Designing a nanobody against TusB

The target is TusB, a sulfurtransferase complex subunit from Gammaproteobacteria.

Target sequence: MSTLHIINQSPFGSTSLEQCLSVCLDGDSILFTQDGVLVLQNQAALAALKVDYYVLTEDAQARGLEQALSKSEAKAAGYDDFVMLVCSHKNSVTWS

Starting nanobody, numbered sequentially along the chain: QVQLQESGGGLVQPGGSLRLSCAASGDGFEKSVVGWYRQAPGHQRELVAVKFLSGSTKYTESVKGRFTISRDNARKMVYLQMNSLKPEDTAVYYCNALQIYYGGRYIEITHYWGQGTQVTVSS

Structure prediction before any mutation:
Amino acid sequence: MSTLHIINQSPFGSTSLEQCLSVCLDGDSILFTQDGVLVLQNQAALAALKVDYYVLTEDAQARGLEQALSKSEAKAAGYDDFVMLVCSHKNSVTWS
Amino acid sequence: QVQLQESGGGLVQPGGSLRLSCAASGDGFEKSVVGWYRQAPGHQRELVAVKFLSGSTKYTESVKGRFTISRDNARKMVYLQMNSLKPEDTAVYYCNALQIYYGGRYIEITHYWGQGTQVTVSS
Repeated sequence: MSTLHIINQSPFGSTSLEQCLSVCLDGDSILFTQDGVLVLQNQAALAALKVDYYVLTEDAQARGLEQALSKSEAKAAGYDDFVMLVCSHKNSVTWS
Repeated sequence: QVQLQESGGGLVQPGGSLRLSCAASGDGFEKSVVGWYRQAPGHQRELVAVKFLSGSTKYTESVKGRFTISRDNARKMVYLQMNSLKPEDTAVYYCNALQIYYGGRYIEITHYWGQGTQVTVSS
């Protein structure tokens, strides 16, 4: 079983996603939370993702990114989906 | 911190039923998402059932319609009713309490585990 990587910093002001991708393994997942949901405005970053990735719907909504999320290929995750991601991965790591 | 103790495991014939209980103590049970996991010999621990704080539940596909998770906050108990048991349900079953602190600038994720109770379904 694999790692859930939680990215809570913007790709425009942090290298957290790049650091995360350097250690991602097959079967890992990425959940973008808080300012990490701004990845929806960085198509190059999204195109580079080779693992399943999720955006927390509540954080996207709070930042006015509901339309960006719905038009993206990202998987939307509510709070219960967040819990399920945690429960279905062996470990969770927050990149902040 | 939440401390968990499972009970109710045992030996049962295929098609039988068991009810697992999990007694919680310490602080924070009411703020915890509760669940049941199982681990068969030579396998990784897998999620069986989860009860969200919203009251919604989710089950792994192989137990849907046969298992029911419930909780009693007043008594600090979690239950797993297991019906129509099959040999593939044989495992150690673990109670779990999950606390996610999602606030401010950081996220804290903490699992609390019981010691496990053995369920054996012999054919």

All structures and binding outcomes here are computed predictions, and none has been measured in an experiment.

The first step is K58E/G104P/R105G. In the nanobody's CDR2, K58 rests on the target's M84, while in CDR3 the backbones of G104 and R105 hydrogen-bond to the target's Q34 and N8, respectively. Is this combination predicted to harm or help the complex? It helps, and becomes the parent sequence, the design that further mutations build on. E58 still touches M84, P104 only grazes Q34, and the backbones of G103 and G105 now bond to Q34. Framework residue Y37 also gains a hydrogen bond to the backbone of the target's C87. Moving the glycine and adding a proline may reshape the loop, though no single mutation can take the credit.

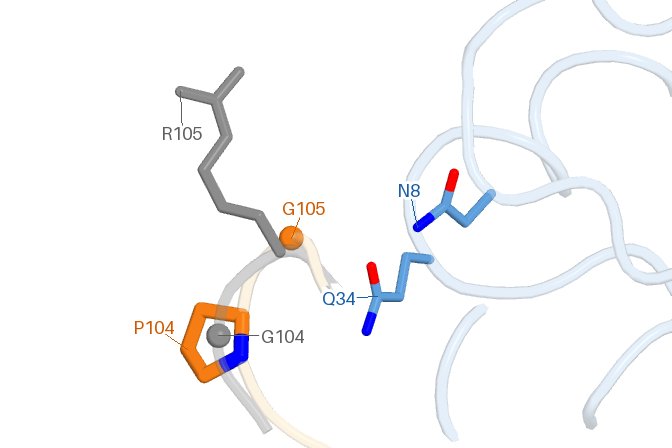
R105G and G104P near the target's N8 and Q34, with old side chains in gray, new ones in orange and target residues in blue. Only one of the repeated predictions is pictured each time, with dashes for its possible hydrogen bonds; only those that persist from model to model count as bonds in the text.

In CDR3, I109 packs against the target's F82 and V86. Does I109T improve predicted binding, or is it a liability? It's a liability. Threonine keeps V86 but loses F82, and the nanobody's Y102 slips off the target's T33. A shorter, more polar side chain probably covers this greasy helix surface less well.

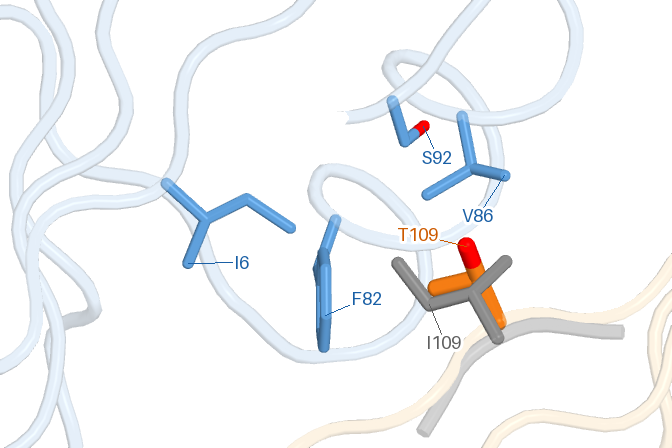
I109T with the target's I6, F82, V86 and S92.

Nanobody residue G103 holds the target's Q34 through its backbone. Would the G103D variant be expected to bind better or worse than the parent sequence? Better, so it is carried forward. The backbone bond remains and the aspartate adds no contact, which leaves the gain unexplained by the interface, though a less flexible loop is one possibility.

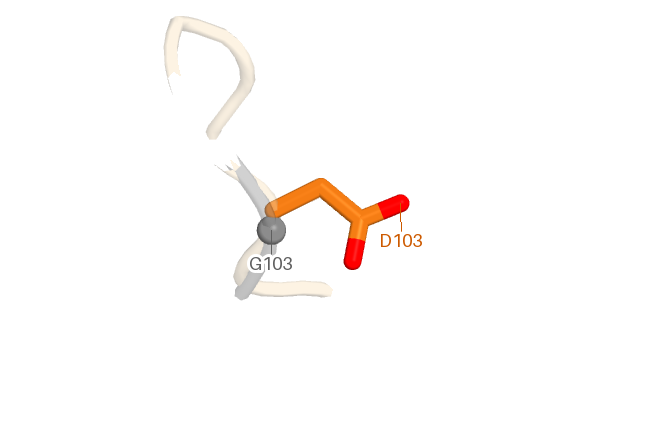
G103D, with no target residue close enough to be drawn.

Next comes Y102V/Y106F in CDR3. Y102 packs against the target's T33, Q34, L56 and F82 and hydrogen-bonds to D59, while Y106 only brushes N8 and Q34. Might this variant be expected to bind more poorly? Yes, poorer binding is predicted. V102 does little more than graze Q34, and the nanobody's I109 loses the target's F82. F106 sits much as the tyrosine did, so the missing ring at 102 is the likelier cause.

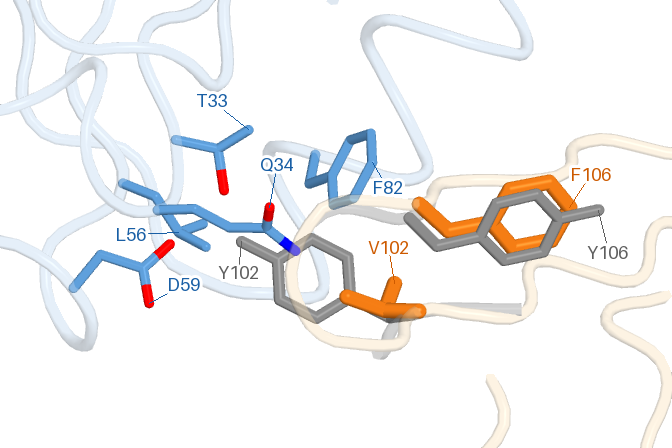
Y102V and Y106F with the target's T33, Q34, L56, D59 and F82.

S56G/Y101L changes a CDR2 residue and a CDR3 residue, neither in steady contact with the target. Is the pair harmful or helpful in the model? Helpful, and both mutations join the parent sequence. The new residues make no steady contact either, so the contacts offer no explanation, and we can't tell which mutation matters.

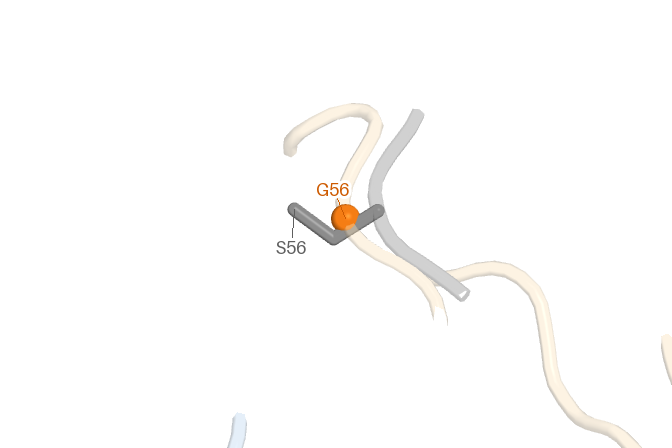
S56G, with no target residue near enough to appear.

The nanobody's Y102 now lies against the target's Q34, L56, D59, Y79 and F82, still bonded to D59, and I109 covers F82 and V86. Does Y102G/I109R improve modelled binding, or count against it? It counts heavily against it. R109 keeps its neighbors, reaches the target's I6, and hydrogen-bonds to S92 and T94. But G102 has no steady contact, and the nanobody's D103, G105 and I107 all let go of Q34. The new bonds apparently cannot make up for a loop that has lost its anchor.

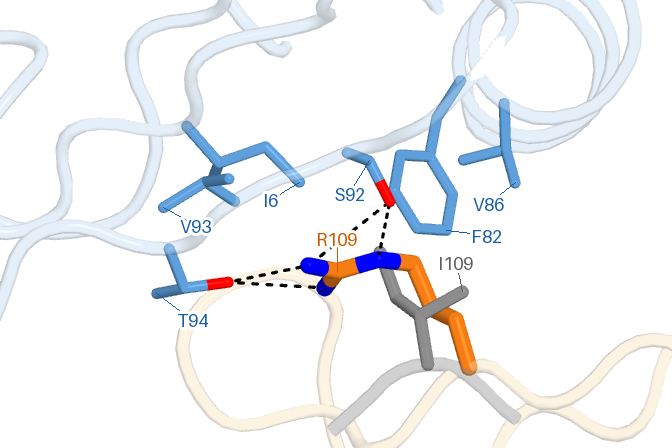
I109R among the target's I6, F82, V86, S92, V93 and T94.

I100, also in CDR3, packs on the target's F82. Would I100L be predicted to bind better or worse than the parent sequence? Worse. Leucine still reaches F82, but the nanobody's I109 no longer does. The two side chains are isomers, so the position of the branch seems to matter where neighbors share one aromatic ring.

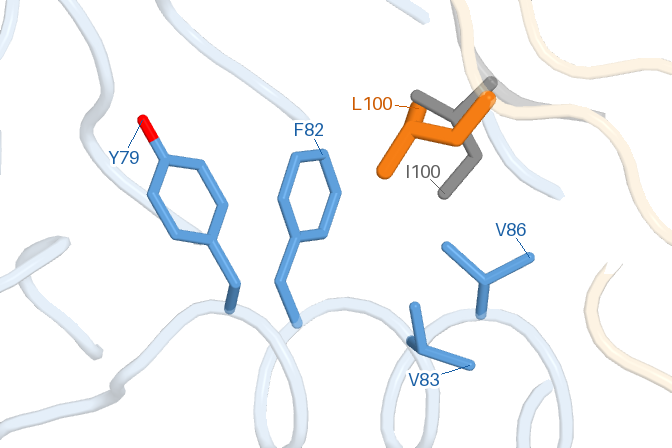
I100L beside the target's Y79, F82, V83 and V86.

In CDR1, V33 sits against the target's V83. Should we expect V33L to bind more poorly? Yes, the prediction is weaker. Leucine keeps V83, and the backbone of the nanobody's I107 gains a bond to the target's T94, but S54 in CDR2 loses its hydrogen bond to the target's D80. The extra bulk may nudge the nanobody out of position.

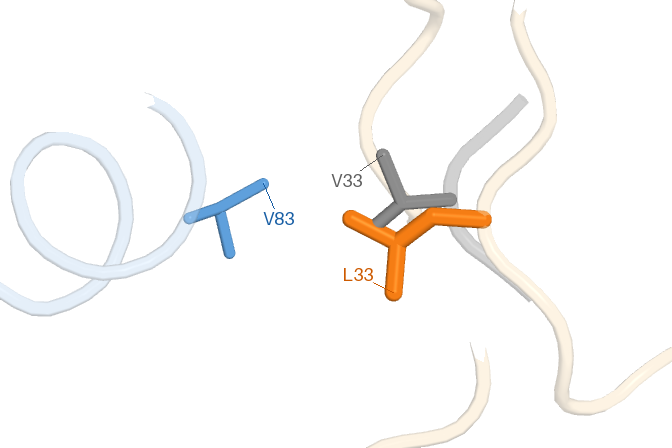
V33L next to the target's V83.

I107A/I109A trims two CDR3 isoleucines, the first resting on the target's Q34 and the second on F82 and V86. Is that predicted to harm or help the complex? It harms it greatly. A107 trades Q34 for a backbone bond to the target's T94, and A109 keeps only V86, which the nanobody's H111 now also touches. Lost hydrophobic packing is the likely cost.

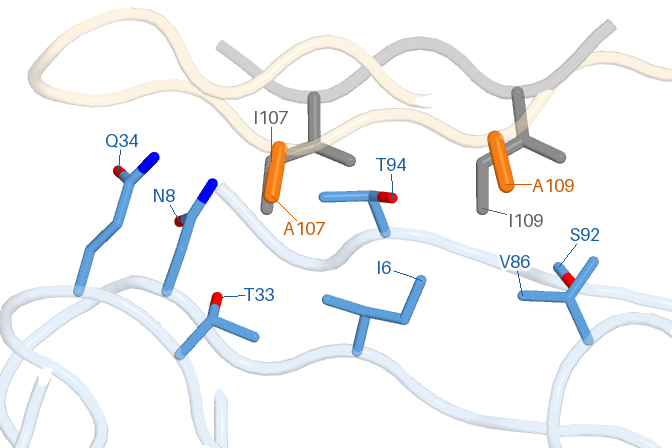
I107A and I109A with the target's I6, N8, T33, Q34, V86, S92 and T94.

I100V/Y102N/Y106N alters the CDR3 isoleucine on the target's F82, the tyrosine spanning Q34, L56, D59, Y79 and F82, and the tyrosine that skims N8 and Q34. Is this a computed improvement or a liability? A liability. N102 hydrogen-bonds to Q34 and D59 and keeps F82, but gives up L56 and Y79. V100 adds packing and a backbone bond to Y79, and the nanobody's I107 gains the target's N8 and T94, while I109 loses F82. Added polar contacts seem a poor exchange for the ring at 102, although the three mutations aren't separated.

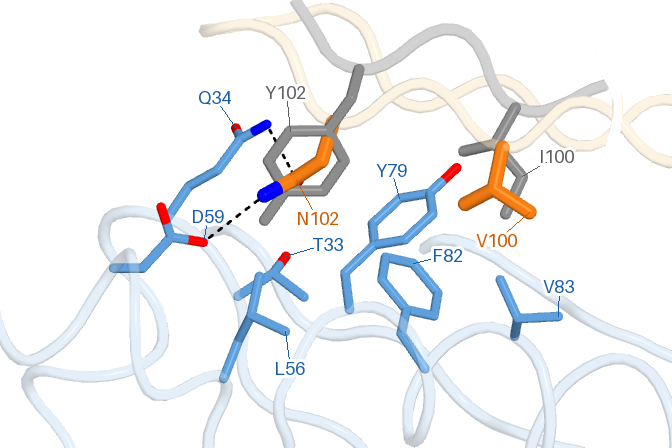
Y102N and I100V with the target's T33, Q34, L56, D59, Y79, F82 and V83.

The nanobody's V33 and E58 touch the target's V83 and M84, respectively. Would V33W/E58I be expected to bind better or worse than the parent sequence? Worse. Both contacts survive, W33 adds the target's Y79, and the nanobody's V50 picks up C87. The contacts don't account for the decline, though crowding at 33 would fit the leucine result.

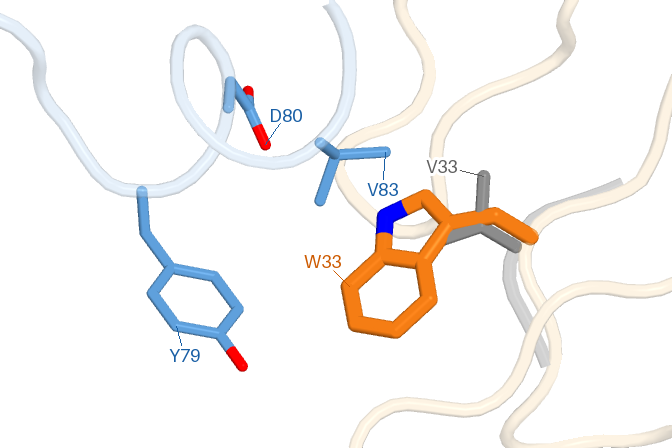
V33W with the target's Y79, D80 and V83.

In CDR2, F52 lies across the target's D80, V83 and M84, and S54 bonds to D80, while P104 in CDR3 barely meets Q34. Might F52K/S54R/P104L bind more poorly in the model? Yes, far more poorly. K52 retains only V83, R54 merely brushes Y79, and L104 stays marginal. The nanobody's V50, I100 and I107 find new packing, but L47 loses the target's M84, Y102 loses F82, and G105 loses Q34. Neither positive side chain pairs with D80, suggesting that fit matters more here than opposite charge.

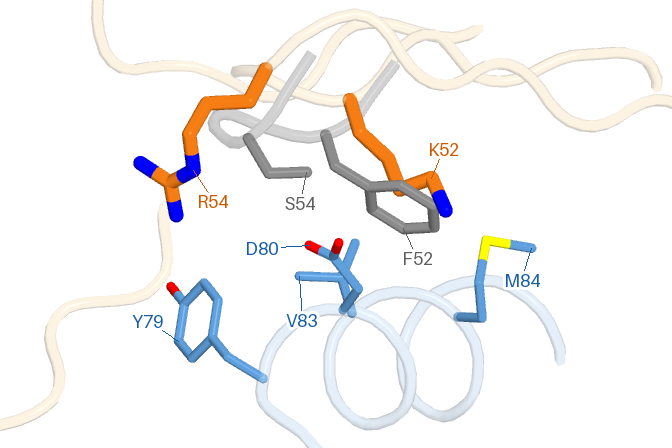
F52K and S54R with the target's Y79, D80, V83 and M84.

V33A/I100T/Y102F changes the nanobody's valine on the target's V83, its isoleucine on F82, and its tyrosine bonded to D59. Is the set predicted to be harmful or helpful? Very harmful. A33 hardly reaches V83, while T100 stays on F82. F102 keeps Y79 and F82 but loses Q34, L56 and D59, and the nanobody's G105 and I107 also leave Q34. The tyrosine hydroxyl may hold the ring in place, but the other two mutations could share the blame.

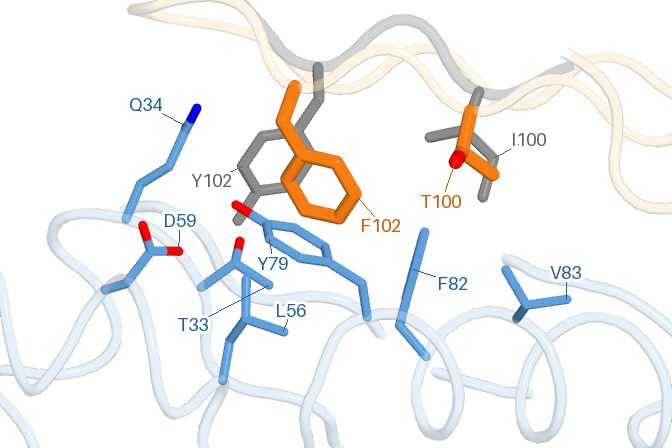
Y102F and I100T with the target's T33, Q34, L56, D59, Y79, F82 and V83.

The next step is I107A alone, shortening the CDR3 side chain that packs on the target's Q34. Does it improve predicted binding, or is it a liability? It's a severe liability. Alanine leaves Q34 and only skims the target's N8 and T94. The isoleucine probably fills space between loop and target, and it matters more than its modest contact suggests.

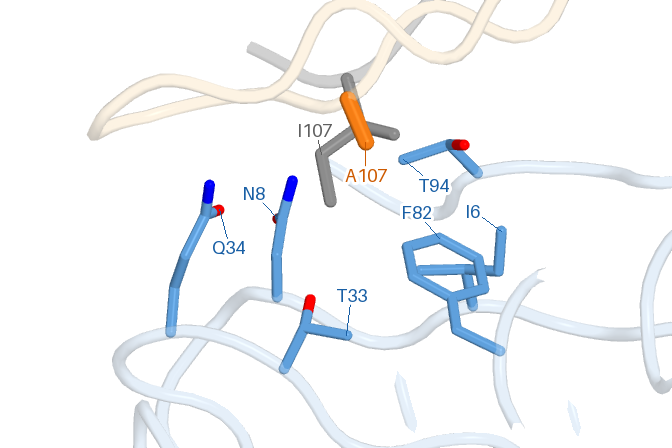
I107A with the target's I6, N8, T33, Q34, F82 and T94.

L98Y/P104E/I107A combines that mutation with changes to L98, which packs on the target's V86, and P104, at the edge of Q34. Would this CDR3 variant be predicted to bind better or worse than the parent sequence? Much worse. The model cannot place it reliably, so there are no contacts to read. I107A is very costly by itself, which leaves the other two mutations hard to judge.

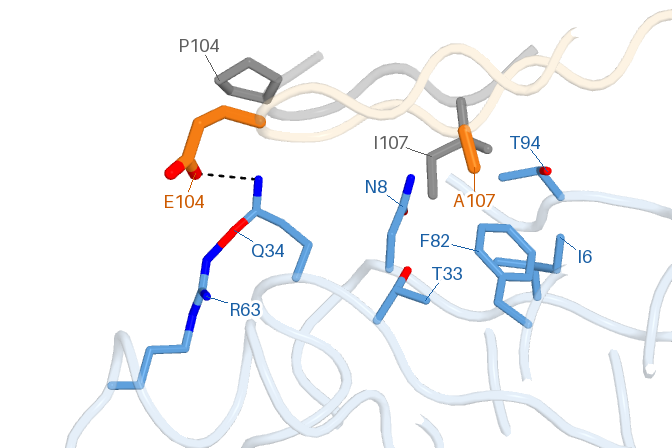
I107A and P104E with the target's I6, N8, T33, Q34, R63, F82 and T94.

I107T puts a smaller, polar side chain with the same branch point where isoleucine meets the target's Q34. Might we expect poorer binding? Yes, though the predicted loss is milder than with alanine. T107 only lightly touches the target's I6, Q34, F82 and T94, and the nanobody's I109 comes off F82. Threonine plausibly fills part of the space that isoleucine occupies.

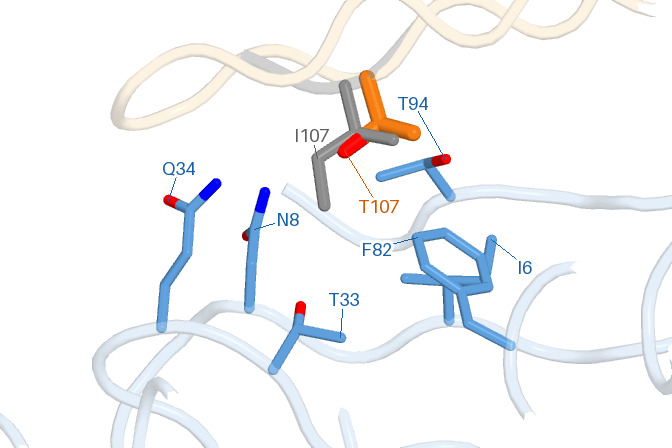
I107T with the target's I6, N8, T33, Q34, F82 and T94.

S54K/Y102K/D103L replaces the nanobody's serine bonded to the target's D80, its tyrosine bonded to D59, and its aspartate whose backbone holds Q34. Is this harmful or helpful to the modelled complex? Harmful. K102 forms salt bridges with the target's own E58 and D59 and keeps Q34 and L56, but loses Y79 and F82. K54 has no steady contact, while L103 preserves the backbone bond. Charge pairing apparently doesn't repay the lost aromatic packing and D80 bond together.

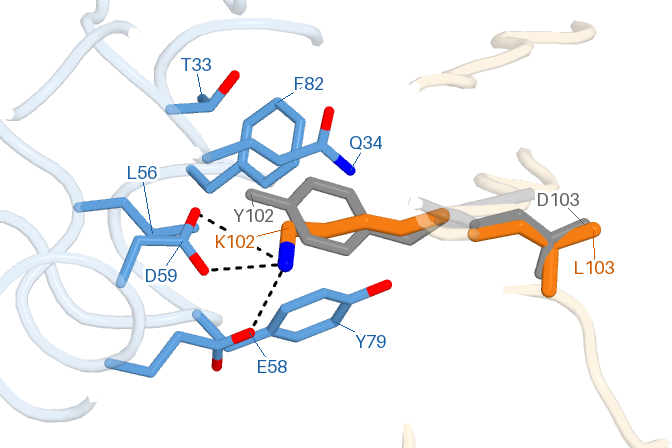
Y102K and D103L with the target's T33, Q34, L56, E58, D59, Y79 and F82.

The nanobody's S54, L98 and I107 meet the target's D80, V86 and Q34, respectively. Does S54R/L98W/I107W improve predicted binding, or set it back? It sets it far back, with no trustworthy binding arrangement emerging. All three replacements are larger, so crowding is plausible, but it can't be pinned on any one.

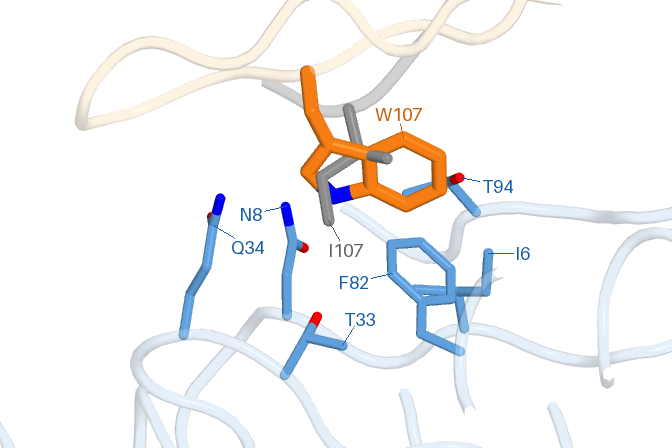
I107W laid onto the parent sequence's pose, with the target's I6, N8, T33, Q34, F82 and T94.

D103L/I107N changes two CDR3 residues that meet the target's Q34, the first by its backbone and the second by packing. Would this variant be expected to bind better or worse than the parent sequence? Far worse. L103 keeps the backbone bond, but N107 leaves Q34 for the target's T94. That fits a preference for isoleucine at 107, though losing the aspartate may contribute.

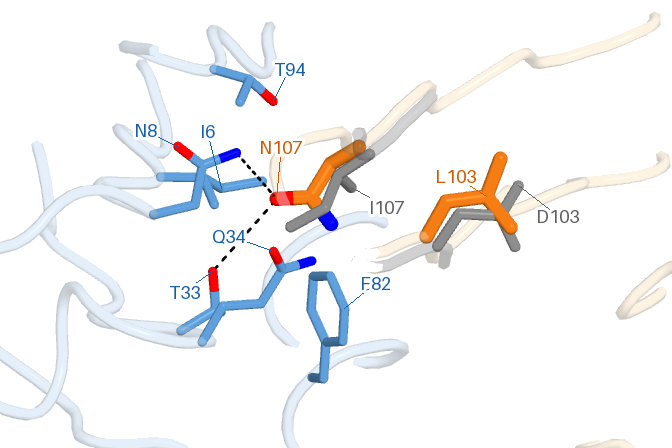
I107N and D103L with the target's I6, N8, T33, Q34, F82 and T94.

The best design overall carries S56G/K58E/Y101L/G103D/G104P/R105G. It is predicted to bind far better than the starting nanobody, with a confidently modelled interface.

Final sequence: QVQLQESGGGLVQPGGSLRLSCAASGDGFEKSVVGWYRQAPGHQRELVAVKFLSGGTEYTESVKGRFTISRDNARKMVYLQMNSLKPEDTAVYYCNALQILYDPGYIEITHYWGQGTQVTVSS

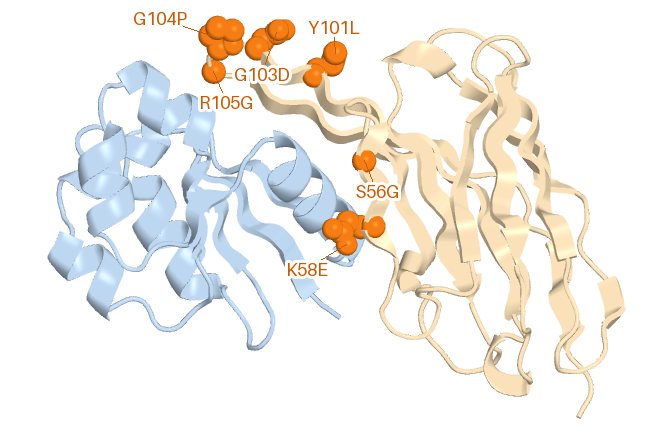
The whole final complex, with the target in pale blue, the nanobody in pale orange and side chains that differ from the start as orange spheres.

The predictions favor a nanobody that covers the target's helix from Y79 to C87 with closely fitting hydrophobic side chains. That means valine at 33 on the target's V83, phenylalanine at 52 across D80, V83 and M84, leucine at 98 on V86, and isoleucines at 100 and 109 sharing F82. The nanobody's L47 and E58 meet M84, while S54 and Y37 add hydrogen bonds to D80 and the C87 backbone. Support for several of these, including 52, 54 and 98, comes only from contacts and combined mutations.

In CDR3, the predictions favor tyrosine at 102, which offers both a ring for packing and a hydroxyl for the target's D59, and isoleucine at 107 against Q34. Between them they favor aspartate, proline and glycine at 103 to 105, with the backbones of 103 and 105 bonding to Q34. The modelled gains come from this turn and from peripheral positions, with the main packing residues left intact. The changes to avoid are smaller or polar residues at 107 and 109, extra bulk at 33, leucine at 100, and trading the tyrosine at 102 for new hydrogen bonds or salt bridges.